# Refining a nanobody against a Helicobacter YceI-like protein

The target is a lipid/polyisoprenoid-binding YceI-like domain-containing protein from Helicobacter.

Target sequence: MKKFLSISALVALLSCPLLAQPYVLDPNNSQVNFEISHLKLTKVDGKFDKFSANIDYDTTTKVLNSLEGSVEIASVDTANAKRDEHLNAADIFDSKKYPNMTFKMTKFEAGKIYGDLTIKNTTKPIVLQSTETLNGATLQIQASATIKRSDFGVVWESNLKNSLVGDEVKILLTLTANPQ

Starting nanobody: QVQLVESGGGPVEAGGSLRLSCAASGRIPSNQPLAWFRQAPGKEREFLSVLSLGTGISSIADSVKGRFTMSRDPAKITVYLQMNGLKPEDTAVYYCAAIRTEDGDYDYFLRIFFDWGQGTQVTVSS

Here is the predicted structure of the unmutated complex.
Amino acid sequence: MKKFLSISALVALLSCPLLAQPYVLDPNNSQVNFEISHLKLTKVDGKFDKFSANIDYDTTTKVLNSLEGSVEIASVDTANAKRDEHLNAADIFDSKKYPNMTFKMTKFEAGKIYGDLTIKNTTKPIVLQSTETLNGATLQIQASATIKRSDFGVVWESNLKNSLVGDEVKILLTLTANPQ
Amino acid sequence: QVQLVESGGGPVEAGGSLRLSCAASGRIPSNQPLAWFRQAPGKEREFLSVLSLGTGISSIADSVKGRFTMSRDPAKITVYLQMNGLKPEDTAVYYCAAIRTEDGDYDYFLRIFFDWGQGTQVTVSS
């Protein structure tokens, strides 16, 4: 009579993988918003209407294990059709060549989501200030950051025009998701 | 088209003050944004401030915030740049500009143009 239980139990204790807890994004209750100054006189608020995210959140430890997001640039909506058309143009986002911007989390701390933001052909690390809450089974992530559009090559052709548009862009995310 | 004439430049000692004026003429939309820029020797033209004639709201570049103030005379089509605590680094030609759009939609990024004044020299001695 051979006892194999102790070897299996030892291996399980030494190599227990992190359990995946995937969440499915609810786009109807999620938002990707931004704010930028225009002519240094007004604020322009905008949103992206089409986006997706892969989310893994541990409800026991309250740790975000992964967050990967993609935003369709063509879905930009600043409530001004001429501005939205220009934002998609080759001299700004060039959305025909770069249809999506992406974010991939690299580190999570309570209140902070670290990750790589890719806009056009430029990837930069950013830090999102975040809050993760559960309402029943539903996860809500609220996150914000301020970035510099010039860091990602989102600039106009002249320094004079660029000086009239704020370099800092405020980002506000509301991500609502349910367990898979 | 808008014509712009700057005045009030000249020599000034460090720590001193100057007030620049920009008189606008021609067909001036009621909401015309007017701006101040400067160009120091060997440098590109730099934004300083902008004001909406319609609202009187102004904004100042961070580099001169707390020292420079933009204002308007509501009885005239004239804007001012009050410059306090002047430094040798403020030595430049100061330009007034009208920011014009193709169809008058100032909420629109594409197709903005500048109508420039002739400039006025400010020279700050140490």

The target site combines a strand-and-loop stretch (H38 to L41), a helical patch (K82, R83, H86) and a largely hydrophobic region from W156 to V165. The nanobody meets it with CDR2, CDR3 and part of its framework. Numbering is sequential along each chain, and substitutions are always in the nanobody.

Every structure and binding outcome here is computed, and none is measured. Each mutant is built on, and compared with, the current lead, the best design so far.

## 1. P29L and P33Y

In CDR1, P29 has no steady target contact, and P33 grazes target L39 and L41. Once both substitutions are in, predicted affinity is higher, making this the current lead.

Y33 packs against both leucines, and nanobody S59 gains contact with L41. L29 still makes no steady contact, so the aromatic ring is the likelier, though unisolated, contributor.

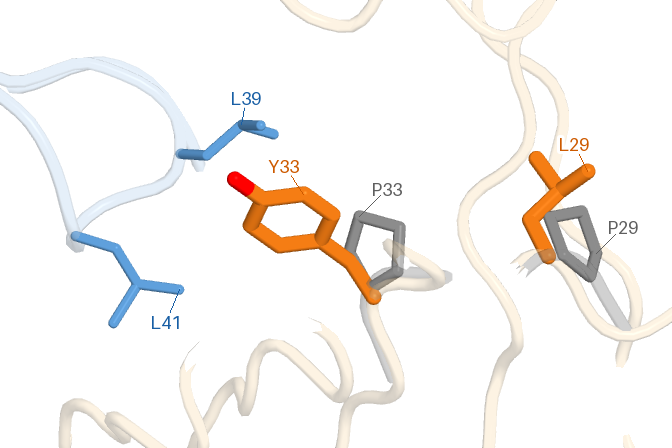
P33Y and P29L with target L39 and L41, showing old side chains in gray, new ones in orange and target residues in blue. Only one of the repeated predictions is pictured each time, with dashes for its possible hydrogen bonds; the discussion ignores those that don't recur across predictions.

## 2. S59N and Y106F

S59 in CDR2 hydrogen-bonds to target K40's backbone and packs against K40 and L41. Y106 in CDR3 touches target L39 and makes a backbone hydrogen bond to H38. With these substitutions, modelled binding weakens.

F106 preserves tyrosine's contacts. N59 keeps its hydrogen bond but loses the packing, a plausible cost.

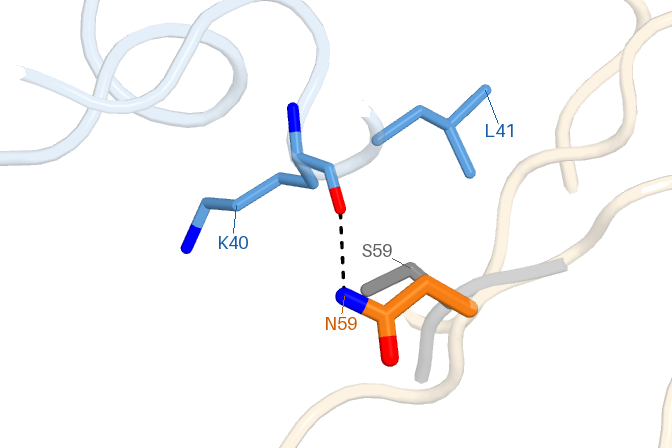
S59N with target K40 and L41.

## 3. F109V and L110A

In CDR3, F109 packs against target H38, L39, K161, L164 and V165. L110 touches target H86 and bonds to K161 through its backbone. The mutant complex is predicted to form about as readily.

V109 trades L39 and L164 for W156, while A110 keeps leucine's contacts. Nanobody D105 and Y108 gain contacts with target N80 and H86, respectively, perhaps offsetting the lost bulk.

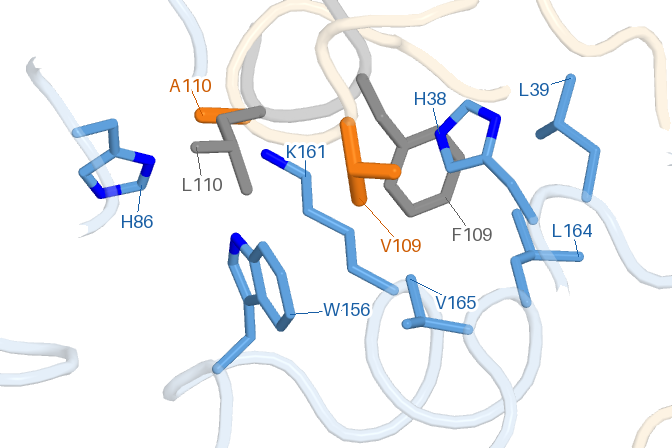
F109V and L110A with target H38, L39, H86, W156, K161, L164 and V165.

## 4. I99G and D105N

In CDR3, I99 rests against target L164, and D105 brushes target N80. The model says this pair likely diminishes binding sharply.

No reliable pose emerges. Glycine removes a hydrophobic side chain and may loosen the loop, but D105N could also contribute.

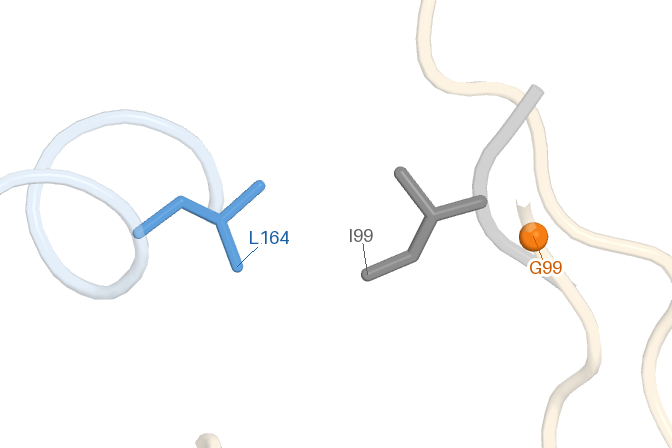
I99G with target L164.

## 5. S58D and S59M

In CDR2, S58 skims target L41, while S59 holds K40 and L41. The modelled complex suggests that these substitutions loosen binding.

D58 stays peripheral. M59 touches K40, but its side chain cannot donate serine's hydrogen bond, a likely cost. Nanobody F109 also loses target L39.

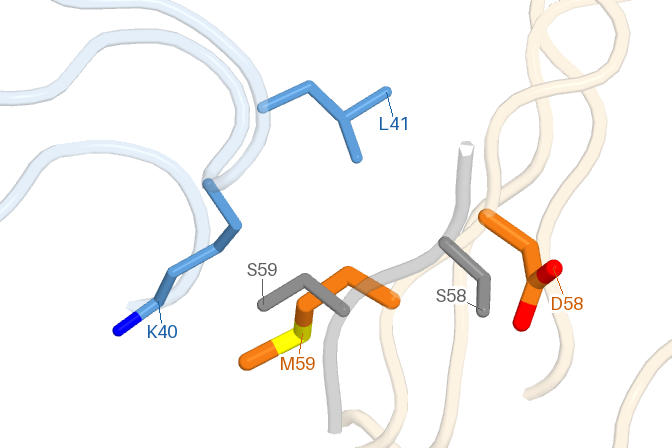
S59M and S58D with target K40 and L41.

## 6. I57K and S58T

Both CDR2 residues make only glancing contact with target L41. In the prediction, replacing them seems binding-neutral.

K57 and T58 remain just as marginal, which probably explains the tolerance.

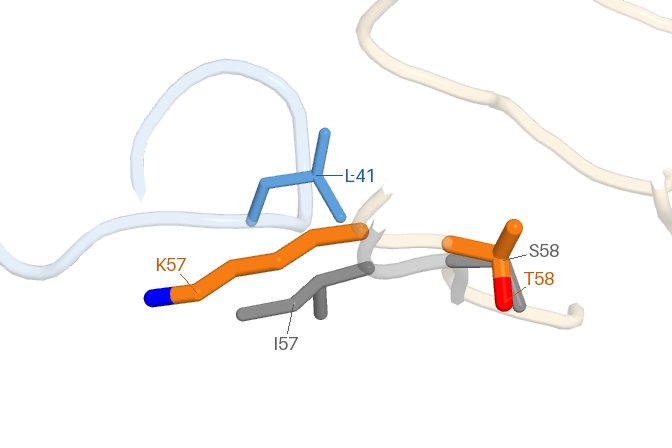
I57K and S58T with target L41.

## 7. Y106N and L110E

Y106 engages target H38 and L39, and L110 engages H86 and K161. With both replaced, predicted affinity is essentially unchanged.

N106 loses steady contact, while E110 keeps leucine's contacts and adds packing against target R83 and W156. Loss and gain may cancel.

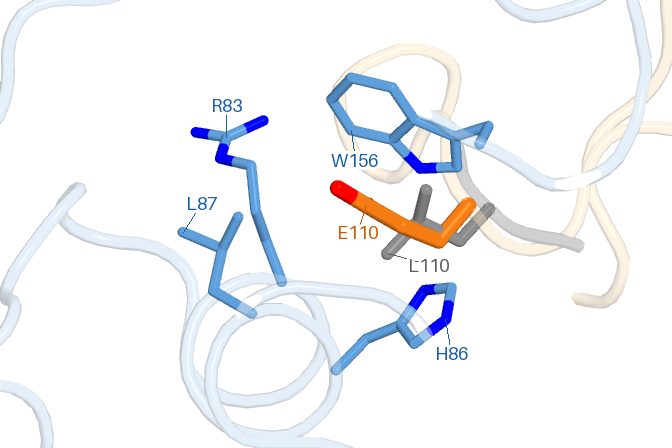
L110E with target R83, H86, L87 and W156.

## 8. V50F and D105E

V50 in CDR2 packs against target L41, and D105 lies at the edge of target N80. When these substitutions are applied, modelled binding weakens greatly.

The model finds no dependable pose. Phenylalanine may crowd a space suited to valine, although D105E cannot be cleared.

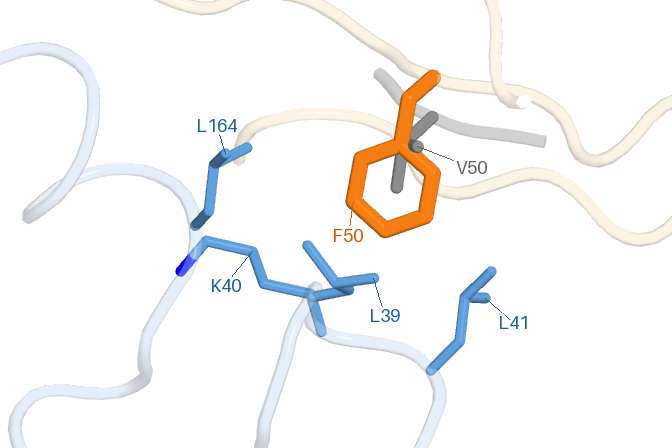
V50F with target L39, K40, L41 and L164.

## 9. D107Q and L110H

D107 in CDR3 makes a backbone hydrogen bond to target R83, and L110 lies against target H86. The complex is expected to form about as readily after these substitutions.

Existing contacts persist, while Q107 adds a hydrogen bond to R83 and H110 adds one to target D91. Such bonds may barely repay the cost of displacing water.

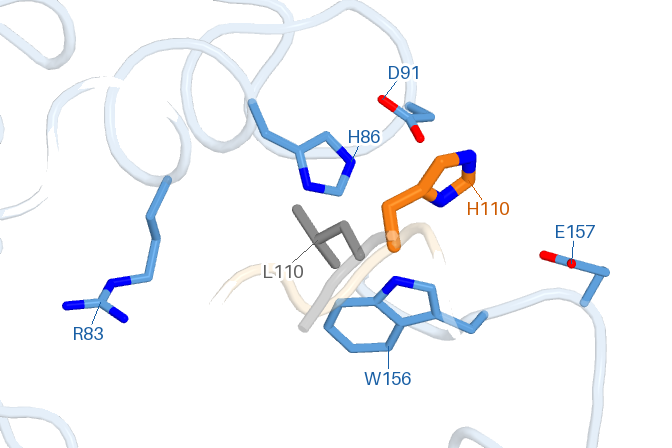
L110H with target R83, H86, D91, W156 and E157.

## 10. S59Q and Y106V

S59 and Y106 both grip the target's H38 to L41 stretch. According to the model, replacing them likely diminishes binding.

Q59 keeps the packing but loses the hydrogen bond, and V106 only brushes H38 and L39. Nanobody I99 and F109 shift their contacts, apparently without compensating. Serine may fit best at 59, though no mutant changes it alone.

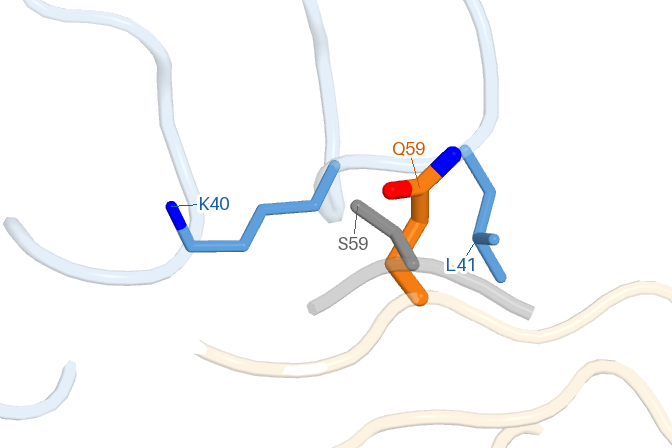
S59Q with target K40 and L41.

## 11. Y108R and I112L

In CDR3, Y108 packs against target K82, and I112 against target K161. The modelled complex suggests looser binding with this pair.

R108 has no steady contact, possibly repelled by target K82 and R83. L112 additionally reaches target L39, but nanobody S59, I99 and Y106 all lose packing.

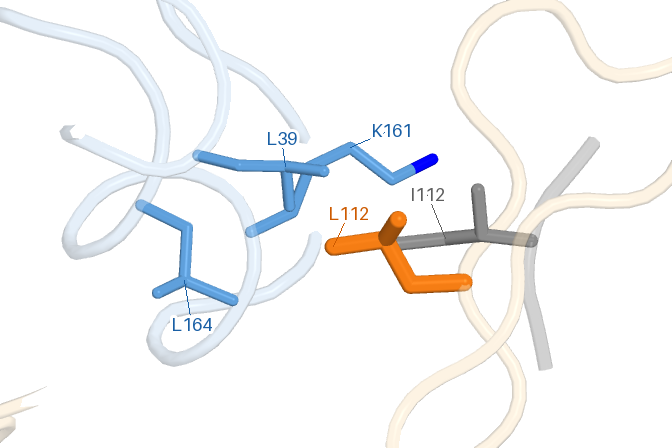
I112L with target L39, K161 and L164.

## 12. Y108D and F109I

Y108 touches target K82, while F109 sits among target H38, L39, K161, L164 and V165. This pair seems to help predicted binding and becomes the current lead.

D108 hydrogen-bonds to target H86, and its negative charge plausibly suits the basic helix. I109 exchanges L39 for W156. Nanobody D107 gains a backbone bond to H38, although nanobody R111 now approaches the like-charged K82.

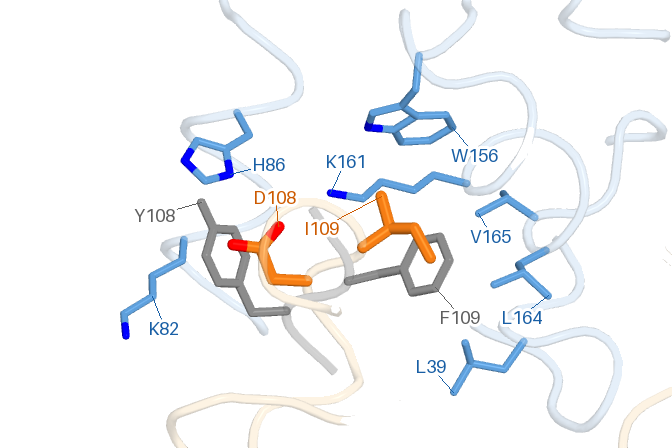
F109I and Y108D with target L39, K82, H86, W156, K161, L164 and V165.

## 13. Y106F and F114H

Y106 contacts target H38 and L39, while F114 in CDR3 covers target L160 and L164. Once both substitutions are in, predicted affinity is far lower.

No trustworthy pose remains. Y106F kept its contacts in mutant 2, so suspicion falls on placing polar histidine against the leucines.

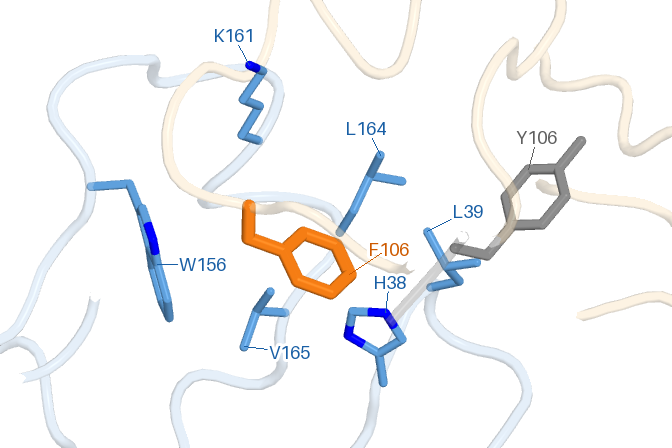
Y106F, laid onto the earlier design's pose, with target H38, L39, W156, K161, L164 and V165.

## 14. I99V and F114K

I99 and F114 both touch target L164, and F114 also touches L160. With these substitutions, modelled binding should weaken drastically.

The pose is uncertain. Valine shortens one hydrophobic contact and lysine brings charge to the other, so either could be responsible.

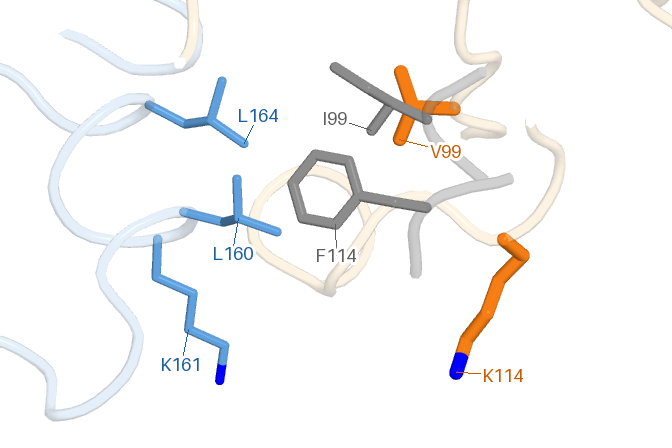
F114K and I99V with target L160, K161 and L164.

## 15. D107G and L110M

D107 bonds through its backbone to target H38 and R83. L110 now packs against target H86 and W156 and keeps its backbone bond to K161. The mutant complex is predicted to form more readily, and this becomes the current lead.

G107 retains only the R83 bond, and M110 has leucine's contacts. The contacts do not explain the gain, though added flexibility might.

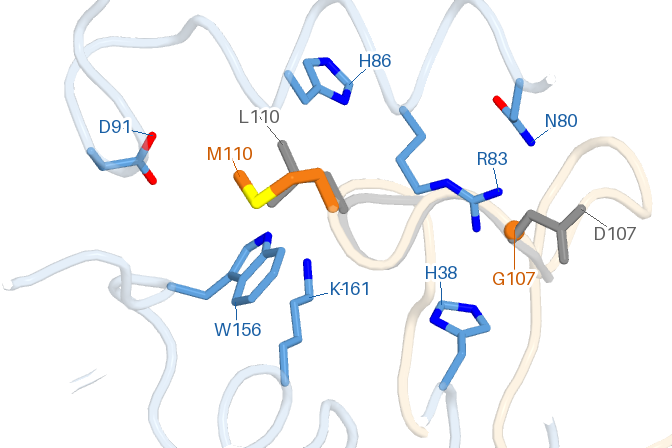
L110M and D107G with target H38, N80, R83, H86, D91, W156 and K161.

## 16. D108Y and I109F

These substitutions restore the starting residues. D108 now packs against target K82, R83 and H86 and hydrogen-bonds to H86. I109 touches target H38, W156, K161, L164 and V165. The model says reversion likely diminishes binding severely.

Y108 retains only K82, and F109 gains H86 but loses K161 and L164. Nanobody M110 and R111 also lose packing. This supports the D108 and I109 pair without separating their contributions.

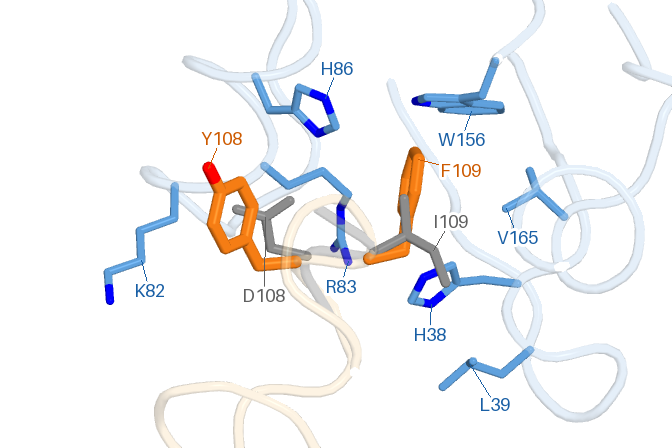
I109F and D108Y with target H38, L39, K82, R83, H86, W156 and V165.

## 17. I99D and D108F

I99 packs against target L164, and D108 faces target K82, R83 and H86. The modelling suggests that these substitutions loosen binding greatly.

No credible pose is found. Both may be mismatches, putting charge beside a leucine while removing it from a basic patch.

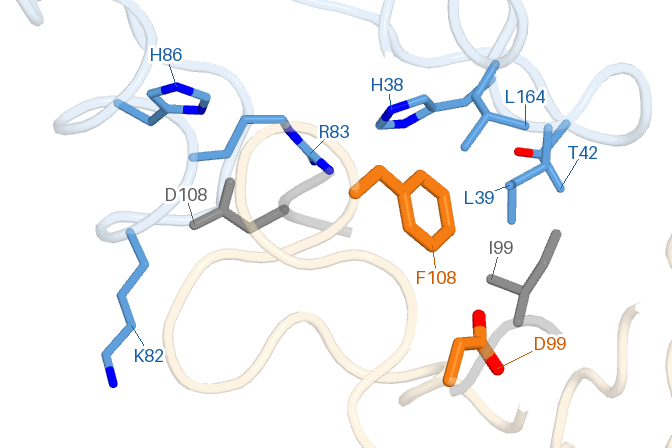
D108F and I99D with target H38, L39, T42, K82, R83, H86 and L164.

## The final design

The best design overall is mutant 15, carrying P29L, P33Y, D107G, Y108D, F109I and L110M. Its predicted binding is far better than the starting nanobody's, and its modelled interface is moderately confident.

Final sequence: QVQLVESGGGPVEAGGSLRLSCAASGRILSNQYLAWFRQAPGKEREFLSVLSLGTGISSIADSVKGRFTMSRDPAKITVYLQMNGLKPEDTAVYYCAAIRTEDGDYGDIMRIFFDWGQGTQVTVSS

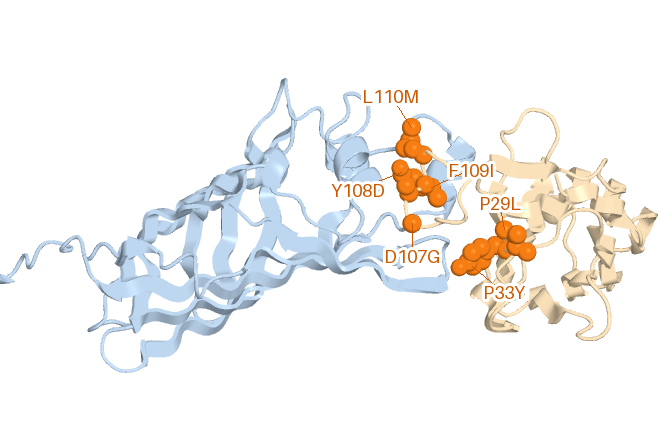
The final complex, with the target pale blue, the nanobody pale orange and side chains that differ from the start as orange spheres.

## What the target wants

The predictions favor hydrophobic cover for target L160 and L164, supplied by nanobody F37, F47, I99, F114 and W116. At target L39 to L41, they favor aromatic Y33, compact V50 and a small hydrogen-bond donor, S59. Acidic D108 suits the target's basic helix, alongside branched, hydrophobic I109 reaching W156 and V165.

Nanobody positions 107 and 110 make backbone hydrogen bonds and accept varied side chains, with glycine and methionine the best pair tried. Positions 57 and 58 are peripheral.

The predictions argue against shrinking or charging position 99, polar residues at 114, bulk at 50, replacing S59, and arginine or aromatics at 108. Both mutants that alter D105 also lose their pose, so it is prudent to keep it. Because every mutant carries two substitutions, these single-position preferences remain inferences.